# Minibinder variants against a DUF5675 domain-containing protein

The target, a DUF5675 domain-containing protein from Hyphomicrobiales (possibly one domain of it): MEIKLERKITANGAVIGILSGLSVPIYTLEDAWRNNQPNVSCIPPGRYEVKPHAWETSAPFKYKRVWQVHNVRGRSAILIHAGNTHQDTQGCILVGLSMQITQLKSSVSDSRLAVELLRKEIGERPFTLNIA

The starting minibinder, 73 residues long: NPPDTARVTVPAGLPEHRRFIRDLEAAGMDVEARESVEDDQDSVTFVARPRAGSNPSDERVLDVILAHLEAIQ

Predicted structure:
């Protein structure tokens, strides 16, 4: 199973993109590229193995039954999870069903519903994430 | 917001907006413009939603948005 993340618009400290390879496309939001610096940068483009995270273990609601991107050079705990702006992420990948850009803010909306759609389609299956 | 909605808020009254709307509609979106005043400046929010019966490419829609943001800088 392969899912593609295409990064499209960098604005307001964030990059908005699209997850494809699913039954419906889903918007993404990440921190803008800042040289792969932990906690402030999106991760480098490339192909990554993604595995389920916290499906059987305790975790805060936002991080329970989500997915972790593995083998990222110089990074750890890169999750795909719910959230709205880059201030919610610290380098993780946020998902949503709608996107918004103003002069001051970039965001995604319906993020928990987007995660639920991903849970329905992916479940606990590992997959390849191709980030371009 | 309905799924696949894109919202862009920019300064109002720019001539580039006419092409922006046309390009979004050509990509398969219905576009609504909502005017407002923020910080004593006239703004417009373009709300783009998939047109009924279309299957717009989100990639194409985001490409149109990027081109517009670059054009009005």
């Amino acid at each position: 199973m392969e899912i593609k993340l295409e990064r499209k618009i960098t604005a307001n400290g964030a990059v908005i993109g699209i997850l494809s390879g699913l039954s419906v496309p889903i918007y993404t939001l990440e921190d803008a590229w800042r040289n792969n610096q932990p906690n402030v940068s999106c991760i480098p483009p490339g192909r990554y193995e993604v595995k389920p995270h916290a499906w059987e273990t305790s975790a805060p609601f936002k991080y329970k039954r989500v997915w972790q991107v593995h083998n990222v050079r110089g990074r750890s705990a890169i999750l795909i999870h719910a959230g709205n702006t880059h201030q919610d992420t610290q380098g993780c990948i946020l998902v949503g069903l709608s996107m918004q850009i103003t002069q001051l803010k970039s965001s995604v909306s319906d993020s928990r519903l987007a995660v639920e759609l991903l849970r329905k389609e992916i479940g606990e299956r590992p997959f390849t994430l191709n980030i371009a | 917001n309905p799924p696949d909605t894109a919202r862009v808020t920019v300064p109002a009254g720019l001539p580039e907006h006419r092409r922006f709307i046309r390009d979004l509609e050509a990509a398969g979106m219905d576009v609504e413009a909502r005017e407002s005043v923020e910080d004593d400046q006239d703004s417009v929010t373009f709300v783009a939603r998939p047109r009924a019966g279309s299957n717009p490419s989100d990639e194409r829609v985001l490409d149109v948005i990027l081109a517009h943001l670059e054009a009005i800088q």

The site lies mostly on target strands. The binder's first strand and the loop before it form backbone hydrogen bonds with target L97, M99 and I101. Its second helix covers a largely hydrophobic patch that includes target I9, I18, P25, Y27 and M99, bordered by the charged E6 and K8.

All structures and binding outcomes here are computed, and none has been measured. Each candidate makes one or more swaps in the reference, meaning the best binder so far, initially the starting design.

1. What is your best estimate: does E59A/L66R strengthen, weaken or preserve binding? Result: It strengthens it greatly, by this prediction. In the second helix, A59 gives up a salt bridge with target K8 but removes a negative charge near target E6. R66 trades packing against target I9 for a hydrogen bond to the backbone of target K8, despite their like charges. Either swap could explain the gain, and both enter the reference.

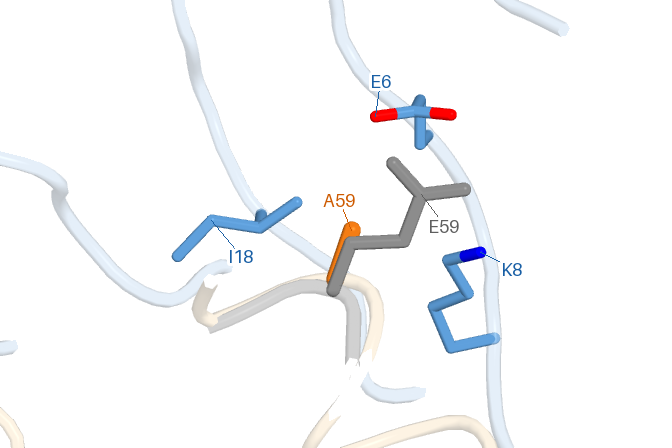
E59A beside target E6, K8 and I18, with the old side chain gray, the new one orange and target residues blue. Each close-up shows one of several predicted models, with close polar atoms joined by dashes; a bond that most other predictions lack is treated as absent in the text.

2. Is predicted binding impaired by L62E? Result: Yes, severely. From the second helix, L62 nestles among target K8, I9, I16, G17, Y27 and M99. With glutamate there, no reliable complex is predicted, probably because burying a charge in such nonpolar surroundings is costly.

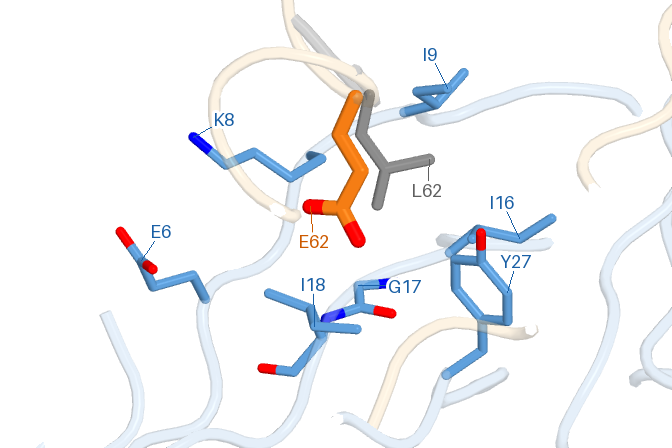
L62E laid onto the reference pose, among target K8, I9, I16, I18 and Y27.

3. How would binding shift if the binder took on L69M? Result: It is predicted to weaken. Both side chains reach target I101 from late in the second helix, so the contacts do not explain the difference. Methionine's greater flexibility may make it more costly to hold in place.

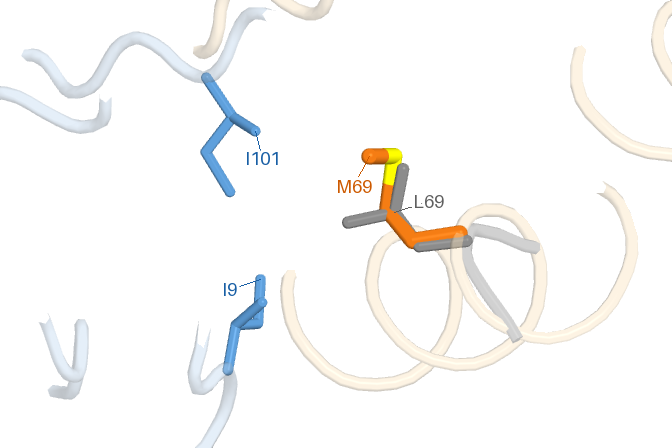
L69M with target I9 and I101.

4. For T5L/P11S, in which direction does computed binding move, if at all? Result: Downward; it deteriorates. Loop residue 5 keeps its backbone hydrogen bond with target M99, while strand residue 11 switches from packing against target Q103 to hydrogen bonding with it. A new hydrogen bond need not repay the cost of displacing water, though either swap could be responsible.

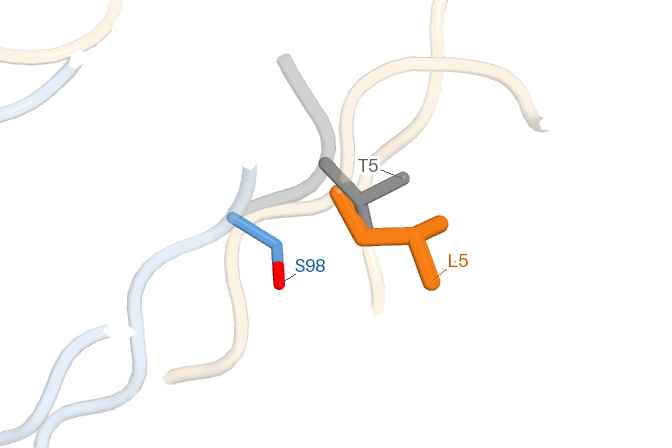
T5L next to target S98.

5. Does the D63P candidate retain less predicted affinity than the reference? Result: Yes, far less. Binder D63 lies against target K8 and forms a salt bridge with it, whereas proline makes no lasting contact. Proline also lacks the backbone NH that a helix relies on, so it may distort the second helix right beside L62.

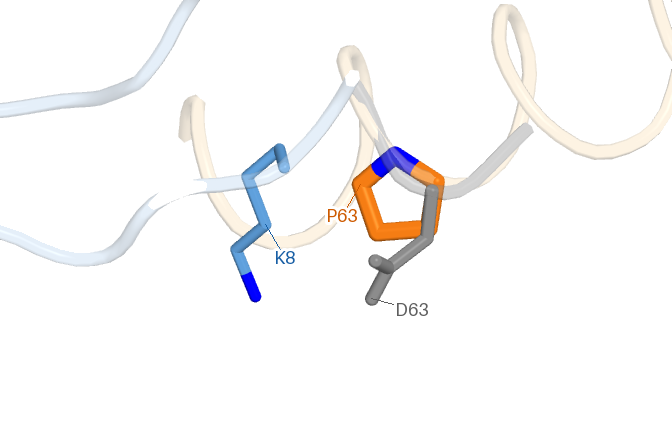
D63P with target K8.

6. Which word fits the modelled binding of D4L/I65Y: stronger or weaker? Result: Weaker, by a wide margin. Loop residue 4 gains packing against target P25, Y27 and L97 but loses its backbone hydrogen bond with L97. Helix residue 65 now meets target M99 instead of I9, and binder L62 loses touch with target I9 and G17. Together the swaps seem to disturb the existing fit.

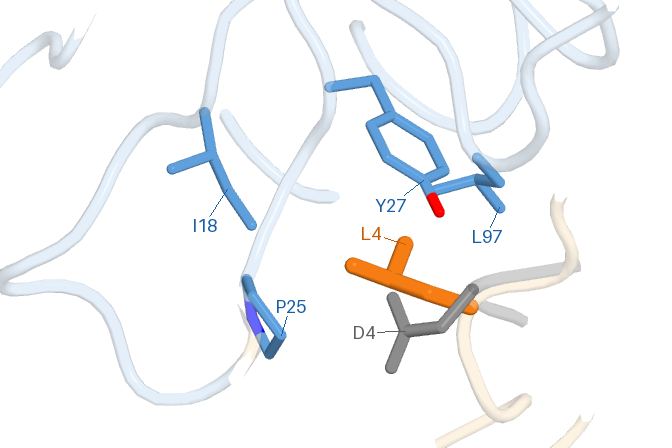
D4L among target I18, P25, Y27 and L97.

7. Would you estimate that R7P strengthens, weakens or preserves binding? Result: It weakens it sharply, by this prediction. In the first strand, R7 pairs its backbone with target M99 and I101 and rests against target Q100. The candidate has no dependable bound arrangement, plausibly because proline cannot donate a backbone hydrogen bond to that pairing.

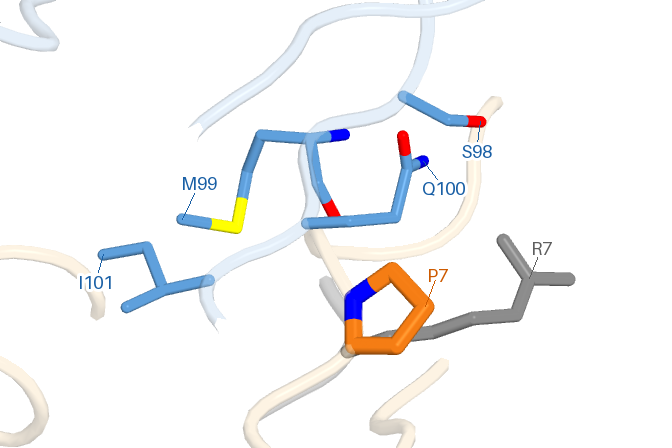
R7P laid onto the reference pose, alongside target S98, M99, Q100 and I101.

8. Is binding expected to be impaired by P3R? Result: No, it is about preserved. In the opening loop, P3 only grazes target L97, while arginine packs against it. The added contact brings no clear benefit, and the reference keeps proline.

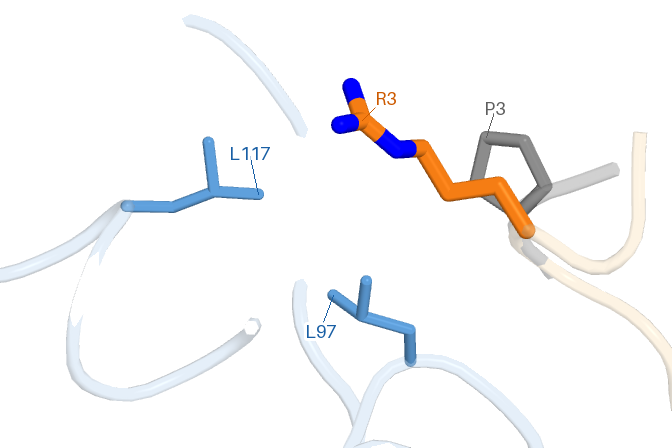
P3R near target L97 and L117.

9. How would binding shift with D4F/D63W? Result: It is predicted to weaken greatly. The swaps replace a loop aspartate whose backbone bonds to target L97 and a helix aspartate that pairs with target K8. Large aromatic rings may fit poorly, but with no convincing complex to inspect, neither swap can be singled out.

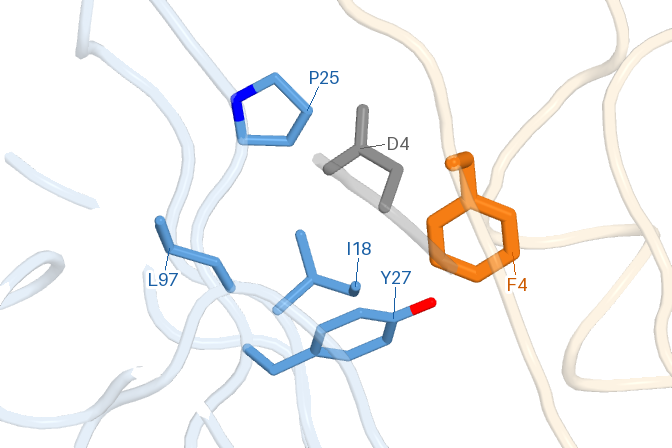
D4F with target I18, P25, Y27 and L97.

10. For A6M/A59Q, what is the direction of any change in predicted binding? Result: Steeply downward. In the reference, strand residue A6 sits against target M99, and helix residue A59 just brushes target E6, K8 and I18. The candidate cannot be placed on the target with confidence, perhaps because one or both longer side chains crowd the interface.

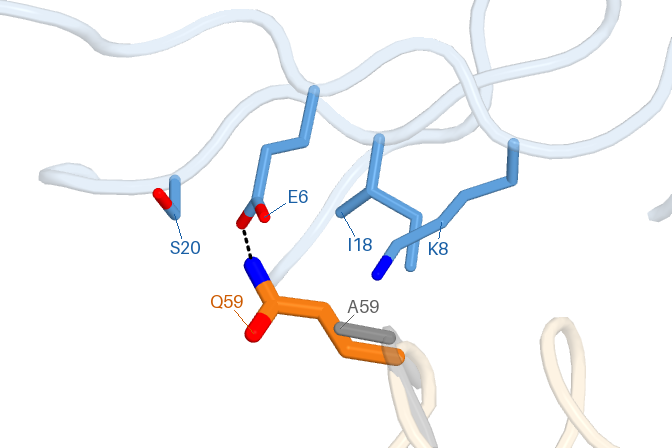
A59Q beside target E6, K8, I18 and S20.

11. Does D4Y/R7L retain less computed affinity than the reference? Result: Yes, it retains less. Binder L7 preserves arginine's backbone pairing and its contact with target Q100. Binder Y4, however, loses the backbone bond to target L97 and scarcely reaches target S98, while binder D63 stops packing against target K8. The contacts point toward position 4, although the pair does not isolate it.

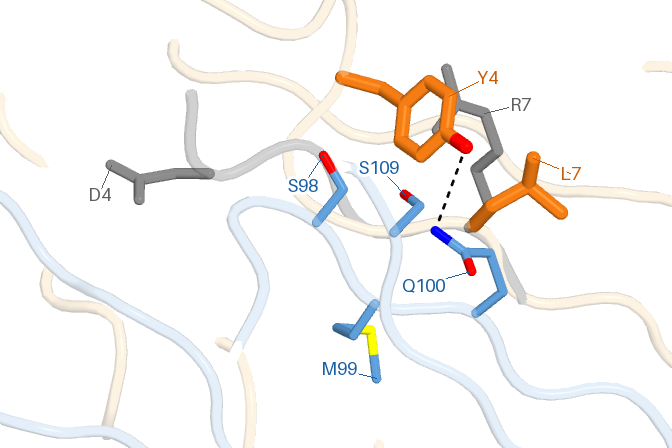
D4Y/R7L near target S98, M99 and Q100, with the old binder laid onto the new pose.

12. Which word suits the predicted binding of D58F: stronger or weaker? Result: Much stronger. Residue 58, in the second helix, lies against target I18 and P25 both before and after, and binder P3 now settles against target L97. An aromatic ring probably suits this nonpolar surface far better than a carboxylate, which prefers water. D58F joins the reference.

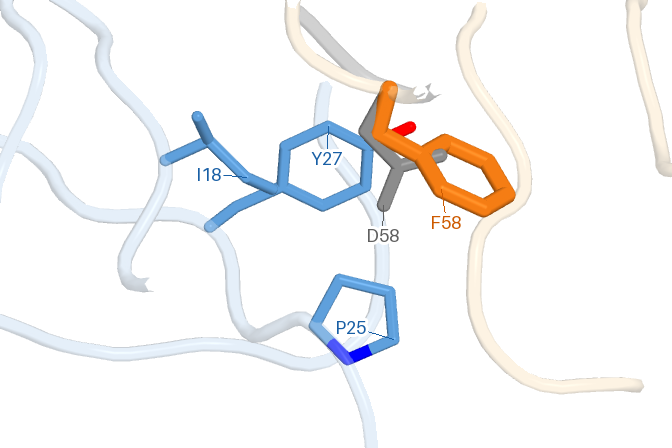
D58F with target I18, P25 and Y27.

13. By your estimate, does L62Y strengthen, weaken or preserve binding? Result: It weakens it drastically, as computed. In the current reference, L62 is surrounded by target K8, I9, G17 and Y27. Tyrosine yields no trustworthy complex, suggesting that its rigid ring and polar hydroxyl do not fit the space leucine fills.

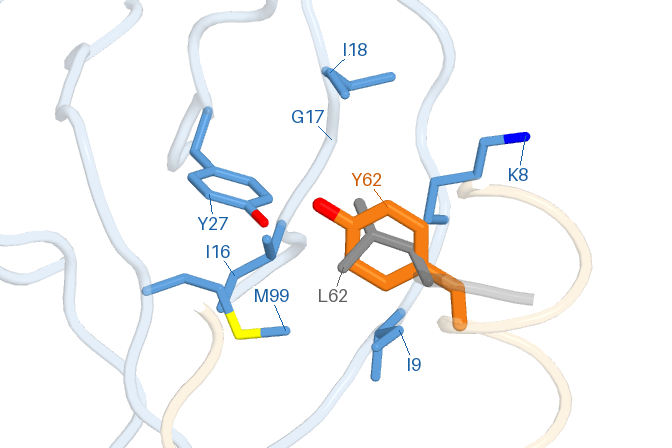
L62Y among target K8, I9, I16, I18, Y27 and M99.

14. Is modelled binding impaired by A59E/D63W? Result: Yes, heavily. Binder E59 regains its salt bridge with target K8 but again sits close to the negative target E6. Binder W63 loses aspartate's salt bridge with the same lysine and finds no stable contact. Repulsion at 59, bulk and lost contact at 63, or both could account for the drop.

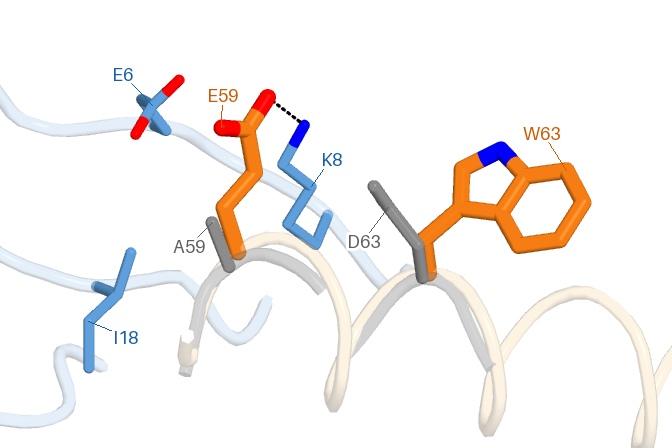
A59E/D63W beside target E6, K8 and I18.

15. How would binding shift if the binder took on D4G/S43L? Result: It is predicted to strengthen. Loop residue 4 keeps its backbone hydrogen bonds with target Y27 and L97, and residue 43, in the third strand, still only skims target Q103. Elsewhere, binder L62 adds contact with target I18 and M99, and binder T5 with target S98, while binder P11 leaves Q103. Glycine's flexibility may let the binder settle more closely, but leucine could also contribute. Both swaps are carried forward.

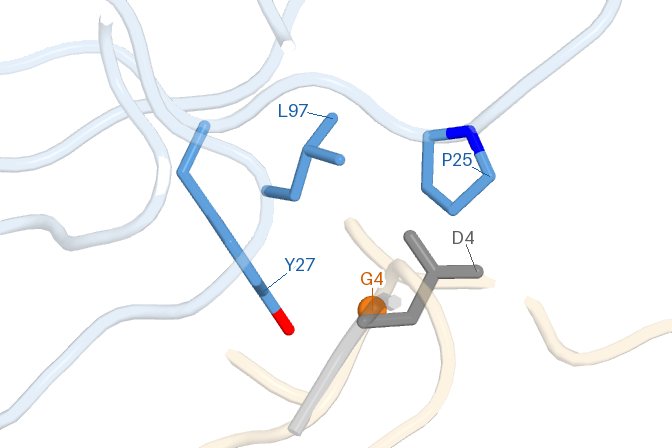
D4G with target P25, Y27 and L97.

16. For Q41N, which way does predicted binding move, if at all? Result: No clear change in either direction. In the third strand, Q41 makes only glancing contact with target Q103, and the shorter asparagine has no consistent partner. That contact apparently matters little, and the reference stays as it is.

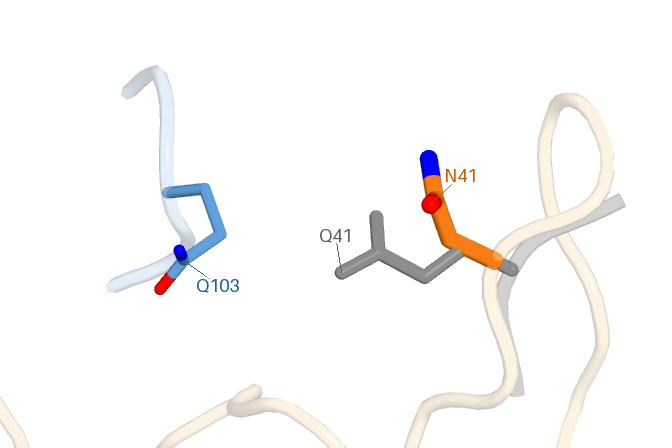
Q41N near target Q103.

17. Is L62K expected to retain less affinity than the reference? Result: Yes, much less. Lysine forms a salt bridge with target E6 but gives up leucine's contacts with target I16, Y27 and M99. Binder D63 also loses its packing against target K8, and binder R66 its hydrogen bond to that residue's backbone. The new charge pair seems a poor exchange for the hydrophobic fit.

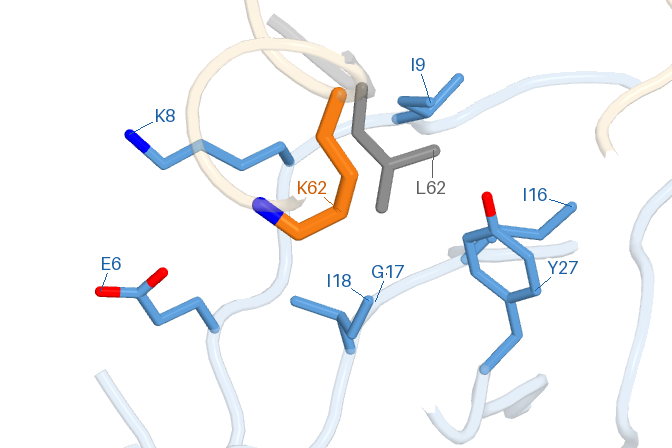
L62K among target E6, K8, I9, I16, I18 and Y27.

18. Is the computed binding of D63S stronger or weaker? Result: Neither; it is about equal. Serine replaces the salt bridge to target K8 with a hydrogen bond, so a negative charge appears dispensable at this helix position. The earlier proline result therefore probably reflects helix distortion or the complete loss of contact. The reference keeps D63.

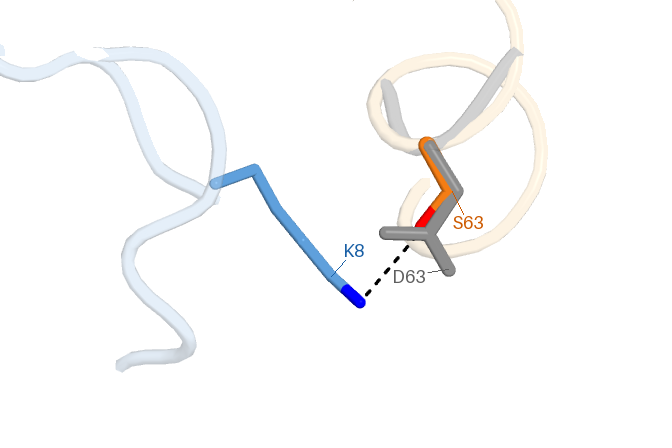
D63S with target K8.

19. What is your best estimate for A6G/D63E: does it strengthen, weaken or preserve binding? Result: It roughly preserves it, by this prediction. Strand residue G6 hardly reaches target M99, and helix residue E63 only brushes target K8. Binder T5 stops packing against target S98. Binder R66 loses its hydrogen bond to K8, but escapes that lysine's positive charge and leans on target I9, so gains and losses may cancel. Neither swap is kept.

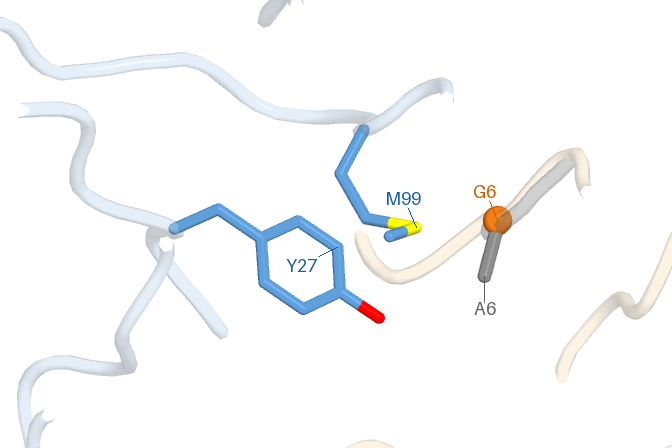
A6G beside target Y27 and M99.

The best design overall is candidate 15, which carries D4G/S43L/D58F/E59A/L66R. It has a confidently modelled interface and is predicted to bind far better than the start.

Its sequence: NPPGTARVTVPAGLPEHRRFIRDLEAAGMDVEARESVEDDQDLVTFVARPRAGSNPSFARVLDVIRAHLEAIQ

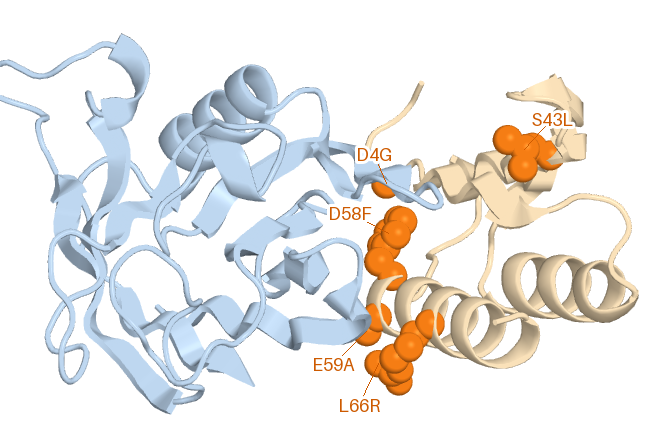
The whole final complex, with the target pale blue, the binder pale orange and side chains that differ from the start as orange spheres.

The predictions favor a binder that combines backbone pairing with a well-fitted hydrophobic helix face. Binder residues 4, 5, 7 and 9 pair with target L97, M99 and I101, so this stretch needs a backbone free to hydrogen bond. Small residues are accepted at 4 and 6. Every candidate with a large hydrophobic side chain at either position fares worse, though each also carries a second swap.

On the helix, the predictions favor phenylalanine over aspartate at 58, against target I18 and P25, and leucine at 62, in the middle of the nonpolar patch. Isoleucine at 65 covers target I9 and M99, and leucine is preferred to methionine at 69, against target I101. Near target K8, aspartate and serine serve about equally at 63. Alanine at 59 and arginine at 66 are favored as a pair, as are glycine at 4 and leucine at 43.

The predictions argue against proline at binder positions 7 and 63 and against a charge or a tyrosine ring at 62. With less certainty, they also disfavor tryptophan at 63 and an acidic side chain at 59, next to target E6.